# Tuning a nanobody against a YdeI/OmpD-associated protein

The target, a YdeI/OmpD-associated family protein from Actinomycetes: VAVARESGMWTLMDDVEDCVVPDDLAAAFDRFPGARDHWESWSASAQKLILTWIVLAKRPETRATRVTTTAEKAARGEKSQ

The starting binder, a 117-residue nanobody: QVQLAESGGGLVQPGGSLRLSCSASGGSFELLSMGWYRQAPGKQRELVASIFLFLESFTNYADSVKGRFTISRDNVEKRVYLEMNNLKPEDTAVYYCNAIDGAGDYWGQGTQVTVSS

Co-folded model of the target and the binder:
Amino acid sequence: VAVARESGMWTLMDDVEDCVVPDDLAAAFDRFPGARDHWESWSASAQKLILTWIVLAKRPETRATRVTTTAEKAARGEKSQ
Amino acid sequence: QVQLAESGGGLVQPGGSLRLSCSASGGSFELLSMGWYRQAPGKQRELVASIFLFLESFTNYADSVKGRFTISRDNVEKRVYLEMNNLKPEDTAVYYCNAIDGAGDYWGQGTQVTVSS
């Protein structure tokens, strides 16, 4: 059990380090036109930060909110200052 | 490019307090995160505290500073503070402000904090 949980967490953190977009976020990008293209224009550091934030959600509803917020914000693009 | 300006470091006795400040200017992208890292002599740079600025505030602290340090943001200015209370000699380090936006991550020049009797 501990080994399986650690292996699963290890894989999740490896995916974050590689900026792998999880399936739920990918689906959210499809719902917000332009979101994927803007996301892909962001730095690896920015993508990792947001993916970590999503992965740290303990409850499914919190994760769903973070995923939707990310896609919506990406679709609106970046604003300076 | 985002430019970071740090202030507030210094020499303080054990048990004392300091407040660090960091302001961000420039850049074309929305800031996603700001925070503080520290590096003691002979050690690797380590996270002290960070605050996520993207839509929902979220703070993260190193275990060694929980309950003693508080990160906060100015609602009006692009500025964060680190309130450091009950300082210990092991908190002695150069403290670096860090910021992340869509273009990359940015670092300040660092401010020395020395906790010594």
């Amino acid at each position: 059990v501990a080994v399986a949980r650690e292996s699963g967490m290890w894989t999740l953190m490896d995916d974050v380090e590689d900026c792998v977009v999880p399936d739920d976020l990918a689906a959210a990008f499809d719902r917000f036109p332009g979101a994927r293209d803007h996301w892909e224009s962001w730095s690896a550091s920015a993508q990792k930060l947001i993916l970590t934030w999503i992965v740290l959600a303990k409850r499914p509803e919190t994760r769903a909110t973070r995923v939707t917020t990310t896609a919506e914000k990406a679709a609106r693009g970046e604003k300076s200052q | 490019q985002v430019q970071l300006a740090e202030s507030g470091g210094g020499l303080v006795q054990p048990g004392g307090s300091l407040r660090l400040s960091c302001s961000a200017s420039g850049g074309s992208f929305e800031l996603l995160s700001m925070g503080w890292y520290r590096q003691a002599p002979g050690k690797q740079r380590e996270l002290v505290a960070s605050i996520f600025l993207f839509l929902e505030s979220f703070t993260n602290y190193a275990d060694s500073v929980k309950g003693r340090f508080t990160i906060s943001r100015d609602n009006v200015e692009k500025r964060v503070y680190l309130e450091m209370n009950n300082l210990k000699p092991e908190d002695t380090a150069v403290y670096y402000c860090n910021a992340i936006d869509g273009a990359g991550d940015y670092w300040g020049q660092g401010t020395q904090v020395t906790v010594s009797s």

The target site combines a helical, largely hydrophobic surface (Ala46, Leu49, Ile50, Trp53) with nearby Ser45, Arg66, Thr70 and Lys73. Loops add Trp42, Ser43 and the stretch from Gly77 to Ser80. Numbering is sequential along each chain, not by an antibody scheme.

All structures and outcomes here come from computational prediction, not measurement. Each candidate is compared with the baseline, the best design so far. Mutations are always in the binder.

## Leu32→Ile and Leu55→Ala

Q: The starting nanobody has no reliable placement on the target, so its contacts are unknown. What comes of reshaping Leu32 in CDR1 and shortening Leu55 in CDR2?

A: The pair is predicted to improve binding and becomes the baseline. A definite pose emerges, with Ile32 against the target's Leu49 and Ile50, and Ala55 against Trp53. Both plausibly suit this greasy surface, though their contributions cannot be separated.

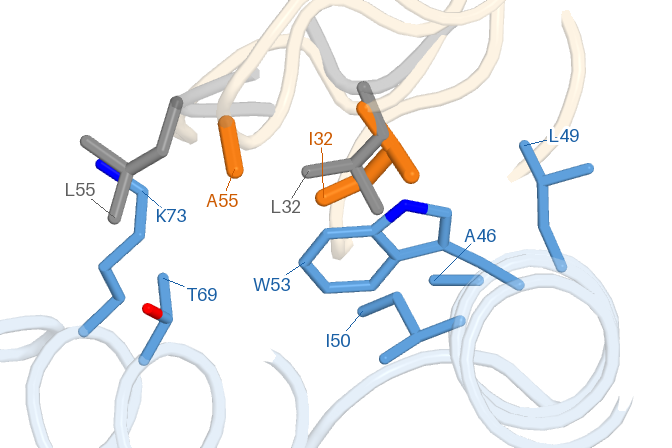
Leu32→Ile and Leu55→Ala near target Leu49, Ile50 and Trp53, with old side chains gray, new ones orange and target residues blue. Each close-up shows one of several predicted models, with close polar atoms joined by dashes; a bond that most other predictions lack is treated as absent in the text.

## Ile32→Tyr and Phe52→Asp

Q: Ile32 rests on the target's Leu49 and Ile50, and Phe52 in CDR2 on Trp53. How do tyrosine and aspartate fare there?

A: Predicted affinity falls sharply, and the binder no longer docks convincingly. Tyrosine may crowd the patch, or aspartate may bring charge where it is costly to bury.

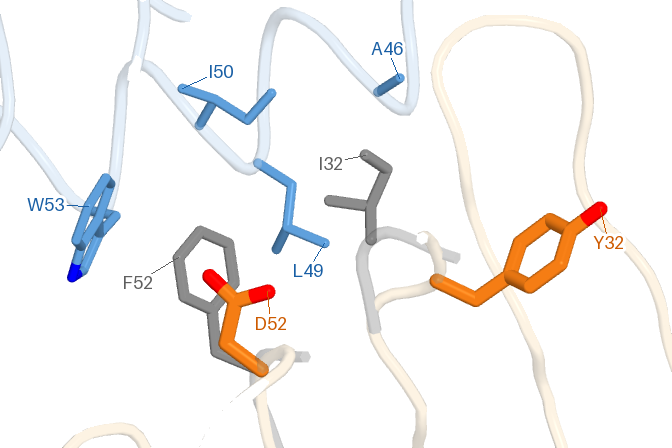
Ile32→Tyr and Phe52→Asp laid onto the baseline pose, by target Leu49, Ile50 and Trp53.

## Phe58→Ile

Q: Phe58 in CDR2 leans on the target's Trp53 and Leu56. What if isoleucine replaces the ring?

A: This is expected to be a stronger binder, so it is the new baseline. Ile58 only grazes Trp53 and Arg66, and the contacts alone don't explain the gain.

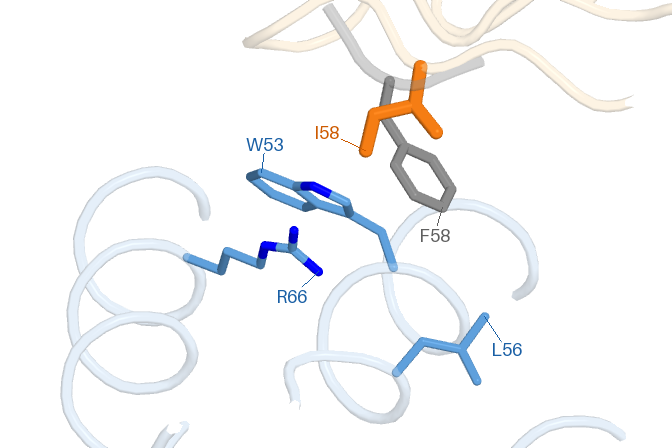
Phe58→Ile beside target Trp53, Leu56 and Arg66.

## Gly102→Phe

Q: Gly102 in CDR3 shares a backbone hydrogen bond with the target's Ser43. What does adding a ring do?

A: Predicted affinity is about the same, and the baseline stays. Phe102 keeps the bond and reaches Trp42 and Glu78. However, binder Phe29 leaves Trp42 and binder Glu30 loses its salt bridge to Lys73, so gains and losses may cancel.

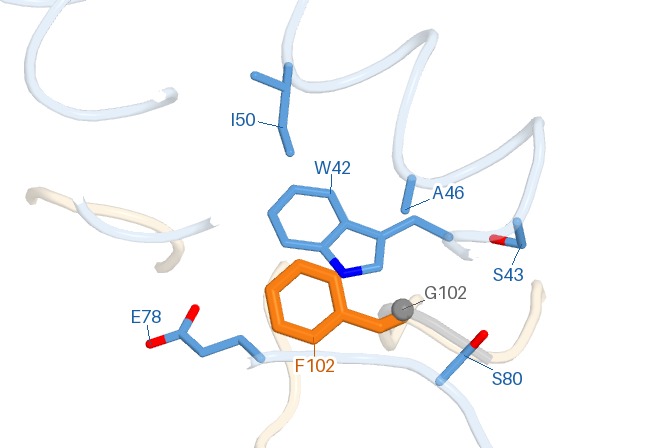
Gly102→Phe with target Trp42, Ser43 and Glu78.

## Ser33→Asp

Q: Ser33 in CDR1 just brushes the target's Leu49. How does a negative charge do here?

A: It is predicted to destabilize the complex severely. Asp33 forms a salt bridge with Lys73, but in a shifted pose where binder Phe29 is off Trp42. The charge probably fits poorly beside Leu49 in the original arrangement.

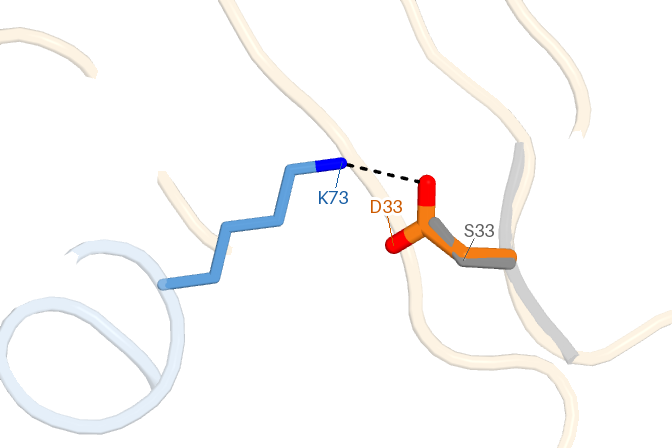
Ser33→Asp and target Lys73, with the old binder laid onto the new pose.

## Glu30→Arg

Q: Glu30 in CDR1 forms a salt bridge with the target's Lys73 but also lies near the like-charged Glu78. What happens when its charge is reversed?

A: The mutation is predicted to strengthen binding and is carried forward. Arg30 pairs with Glu78 through both a salt bridge and a backbone hydrogen bond. Securing this loop seems to outweigh having a like charge near Lys73 and losing binder Phe29's contact with Trp42.

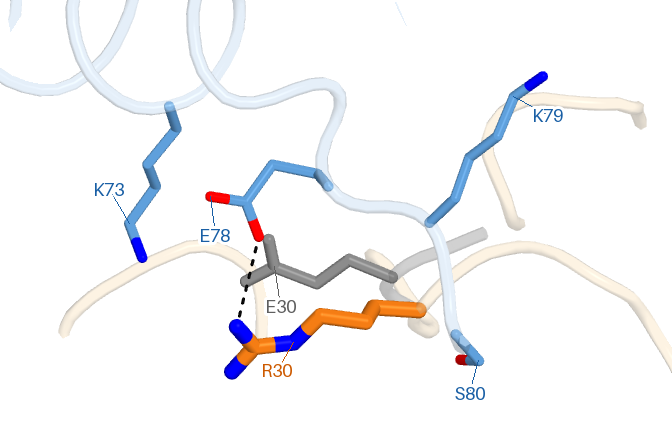
Glu30→Arg among target Lys73, Glu78, Lys79 and Ser80.

## Phe54→Tyr and Asp105→His

Q: Phe54 in CDR2 nestles among the target's Trp42, Ile50, Trp53, Thr70 and Lys73, while Asp105 in CDR3 hydrogen-bonds to Ser45. What follows from tyrosine and histidine?

A: The candidate is expected to be a far weaker binder, with no dependable pose. The added hydroxyl may lack room, or histidine may be a poor partner for Ser45.

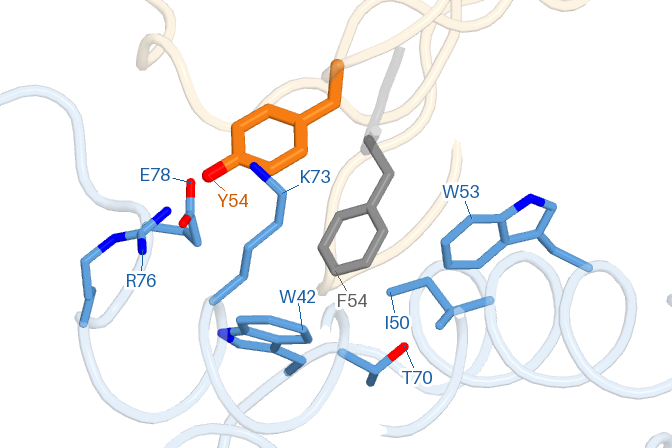
Phe54→Tyr laid onto the baseline pose, among target Trp42, Ile50, Trp53, Thr70 and Lys73.

## Phe29→Val and Arg30→Pro

Q: In CDR1, Phe29 now lies against the target's Lys79, and Arg30 holds Glu78. What do valine and proline do?

A: They are predicted to impair binding. Val29 only skims Glu78, and Pro30 sits against Trp42. Binder Glu56 gains a hydrogen bond to Trp53, but binder Ser28 loses its backbone bond to Ser80. Proline has neither a charge nor a backbone NH, which may help explain the looser hold on this target loop.

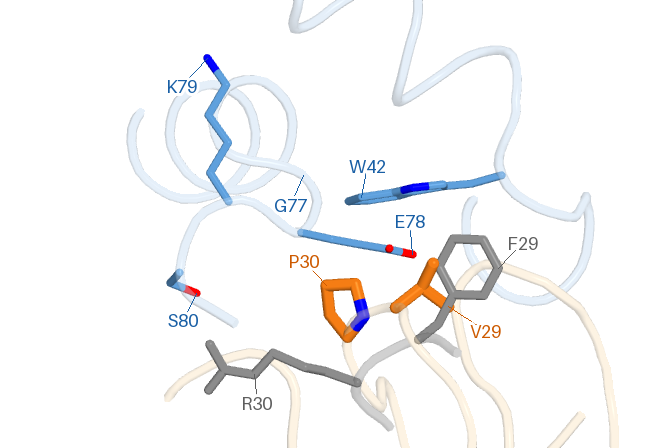
Phe29→Val and Arg30→Pro near target Trp42, Glu78, Lys79 and Ser80.

## Phe54→Trp and Gly104→Asn

Q: Phe54 fills the pocket between the target's Trp42 and Trp53, and Gly104 in CDR3 lightly touches Ser43. What if both grow?

A: Predicted affinity drops steeply. Trp54 keeps the same neighbors and adds a backbone hydrogen bond to Lys73, while Asn104 finds no lasting partner. Binder Arg30 loses its backbone bond to Glu78, perhaps because the larger ring nudges the loops apart.

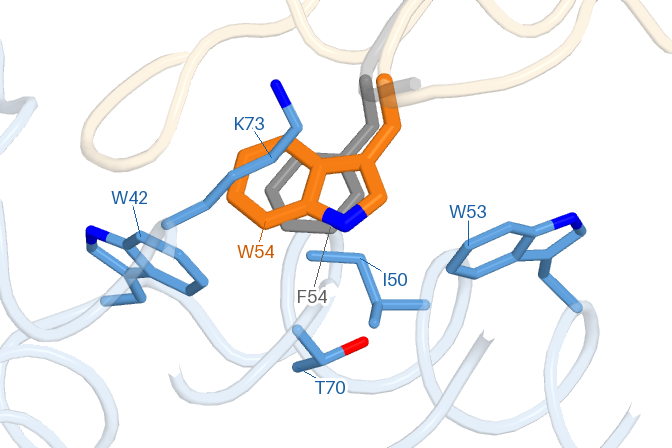
Phe54→Trp among target Trp42, Ile50, Trp53, Thr70 and Lys73.

## Gly104→Asn

Q: What does replacing Gly104, at the fringe of the target's Ser43, do on its own?

A: It is predicted to weaken binding, though less than the pair did, which suggests Trp54 carries its own cost. Asn104 still only grazes Ser43, and binder Phe52 gains contact with Ile50. The contacts don't explain the loss, but CDR3 may need glycine's flexibility.

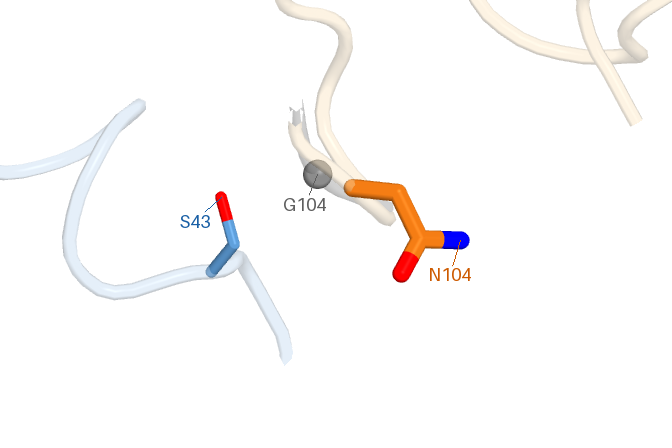
Gly104→Asn beside target Ser43.

## Arg30→Thr and Ile58→Met

Q: Arg30 bonds to the target's Glu78, and Ile58 skims Trp53 and Arg66. How do threonine and methionine compare?

A: This is expected to be a weaker binder. Met58 settles against Trp53, but Thr30 makes only glancing contact with Glu78 and Lys79. Losing arginine's bonds is a plausible cause, though methionine may contribute.

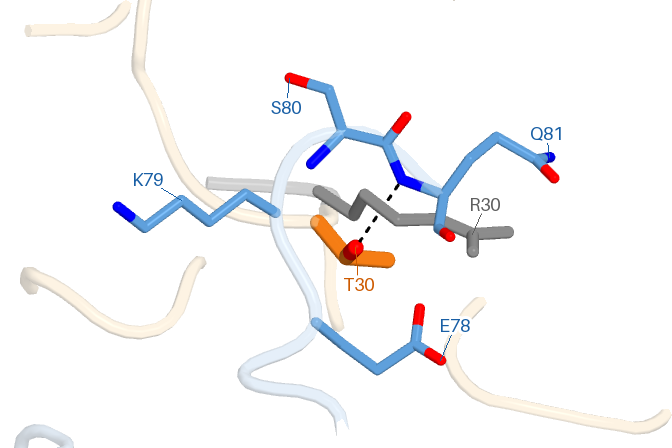
Arg30→Thr near target Glu78, Lys79 and Ser80.

## Phe52→Met

Q: Phe52 lies against the target's Trp53. What happens with a flexible hydrophobic side chain instead?

A: Methionine is predicted to destabilize the complex greatly. It touches both Ile50 and Trp53, yet binder Glu56 loses its salt bridge to Arg66. A rigid ring may support CDR2 in a way that neither methionine nor the earlier aspartate can.

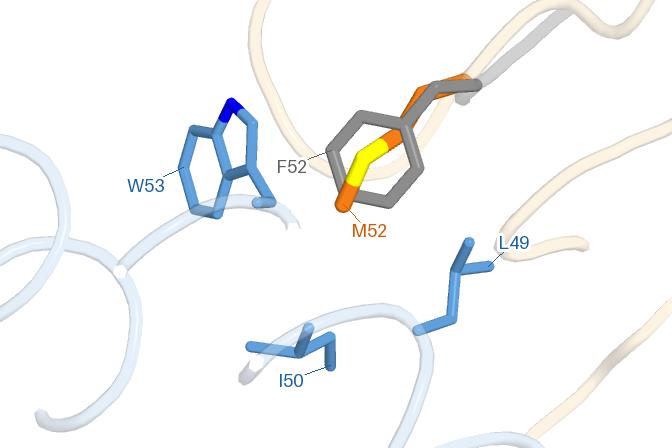
Phe52→Met by target Leu49, Ile50 and Trp53.

## Asp105→Trp

Q: Asp105 hydrogen-bonds to the target's Ser45. What does a large aromatic do in its place?

A: It is predicted to impair binding badly. The pose moves, Trp105 scarcely reaches Ser45, and binder Ile100 comes off Ala46. A compact hydrogen-bond acceptor seems to suit this spot, consistent with the histidine candidate.

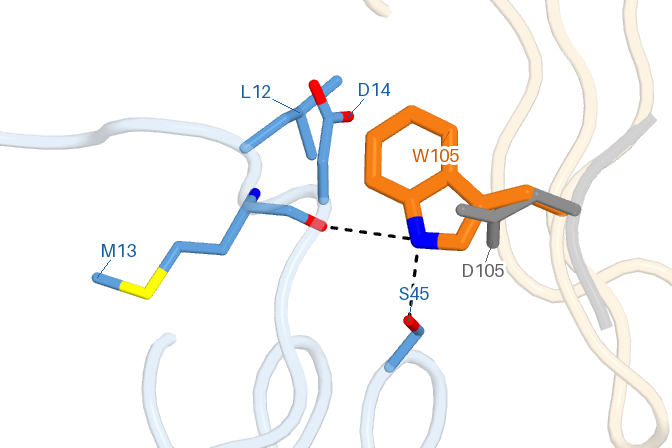
Asp105→Trp near target Leu12, Met13, Asp14 and Ser45, with the old binder laid onto the new pose.

## Ala55→Ile and Glu56→Val

Q: In CDR2, Ala55 sits against the target's Trp53, and Glu56 pairs with Arg66. What if both become branched and hydrophobic?

A: Predicted affinity plunges, and no trustworthy pose remains. Valine cannot make the salt bridge, and isoleucine restores the bulk of the starting Leu55. Either could be responsible.

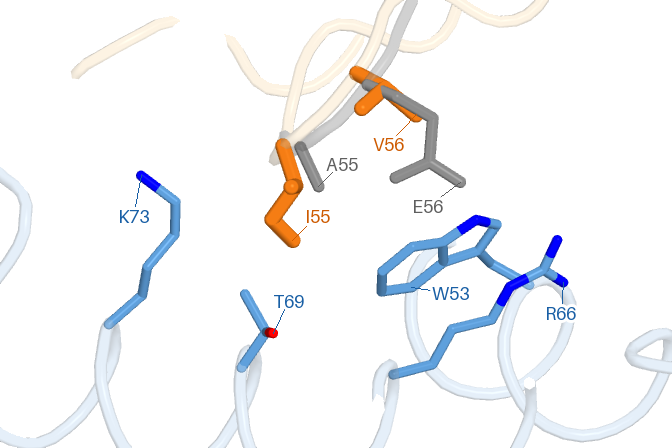
Ala55→Ile and Glu56→Val with target Trp53, Arg66, Thr69 and Lys73.

## Asp101→Asn and Gly102→Ala

Q: In CDR3, Asp101 brushes the target's Ser43 and Ala46, and Gly102 bonds to the Ser43 backbone. What comes of removing a charge and adding a methyl?

A: Together they are predicted to stabilize the complex, and both join the baseline. Asn101 adds a backbone hydrogen bond to Ser43, while Ala102 keeps its own and touches Trp42. Binder Arg30 gains a bond to the Lys79 backbone, and binder Phe54 reaches Glu78. Unlike phenylalanine, alanine may meet Trp42 without disturbing its neighbors, but the credit cannot be split between the two mutations.

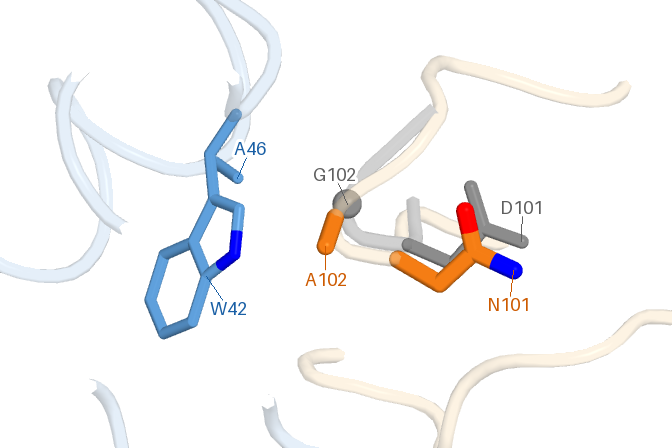
Asp101→Asn and Gly102→Ala near target Trp42 and Ala46.

## Ser33→Gly and Asp105→Leu

Q: Ser33 grazes the target's Leu49, and Asp105 bonds to Ser45. How do glycine and leucine fare?

A: They are predicted to weaken binding drastically, leaving the pose uncertain. Leucine's side chain cannot hydrogen-bond, which fits the other results at 105, though glycine may also loosen CDR1.

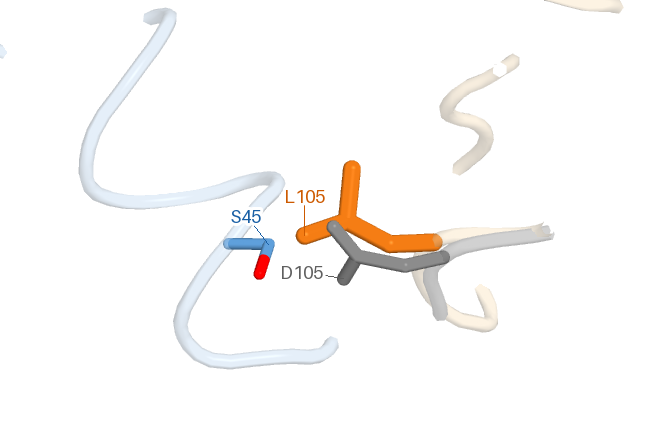
Asp105→Leu laid onto the baseline pose, beside target Ser45.

## The final design

The best design carries Glu30→Arg, Leu32→Ile, Leu55→Ala, Phe58→Ile, Asp101→Asn and Gly102→Ala. It has a confidently modelled interface and is expected to be a far stronger binder than the start.

Its sequence: QVQLAESGGGLVQPGGSLRLSCSASGGSFRLISMGWYRQAPGKQRELVASIFLFAESITNYADSVKGRFTISRDNVEKRVYLEMNNLKPEDTAVYYCNAINAAGDYWGQGTQVTVSS

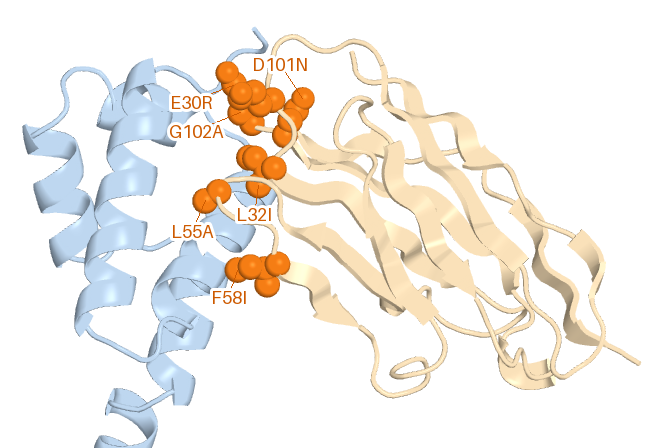
The final complex, with the target pale blue, the binder pale orange and side chains that differ from the start as orange spheres.

## What this target wants

The predictions favor a closely fitted hydrophobic center. Binder Ile32 and Ile100 cover the target's Ala46 and Leu49, Phe52 and a small Ala55 meet Trp53, and Phe54 fills the pocket lined by Trp42, Ile50, Trp53, Thr70 and Lys73. At 58, isoleucine is preferred to phenylalanine.

Around that center, they favor hydrogen bonds. Binder residues 28 to 30 hold the target's Glu78 to Ser80, largely through the backbone, with arginine the preferred side chain at 30. Asn101 and Ala102 engage Ser43, and Asp105 engages Ser45.

They argue against losing the ring at 52, enlarging it at 54, placing a negative charge at 33, putting asparagine at 104 or trading Asp105 for something bulky or greasy. A new contact is not enough if it comes at the expense of the existing fit.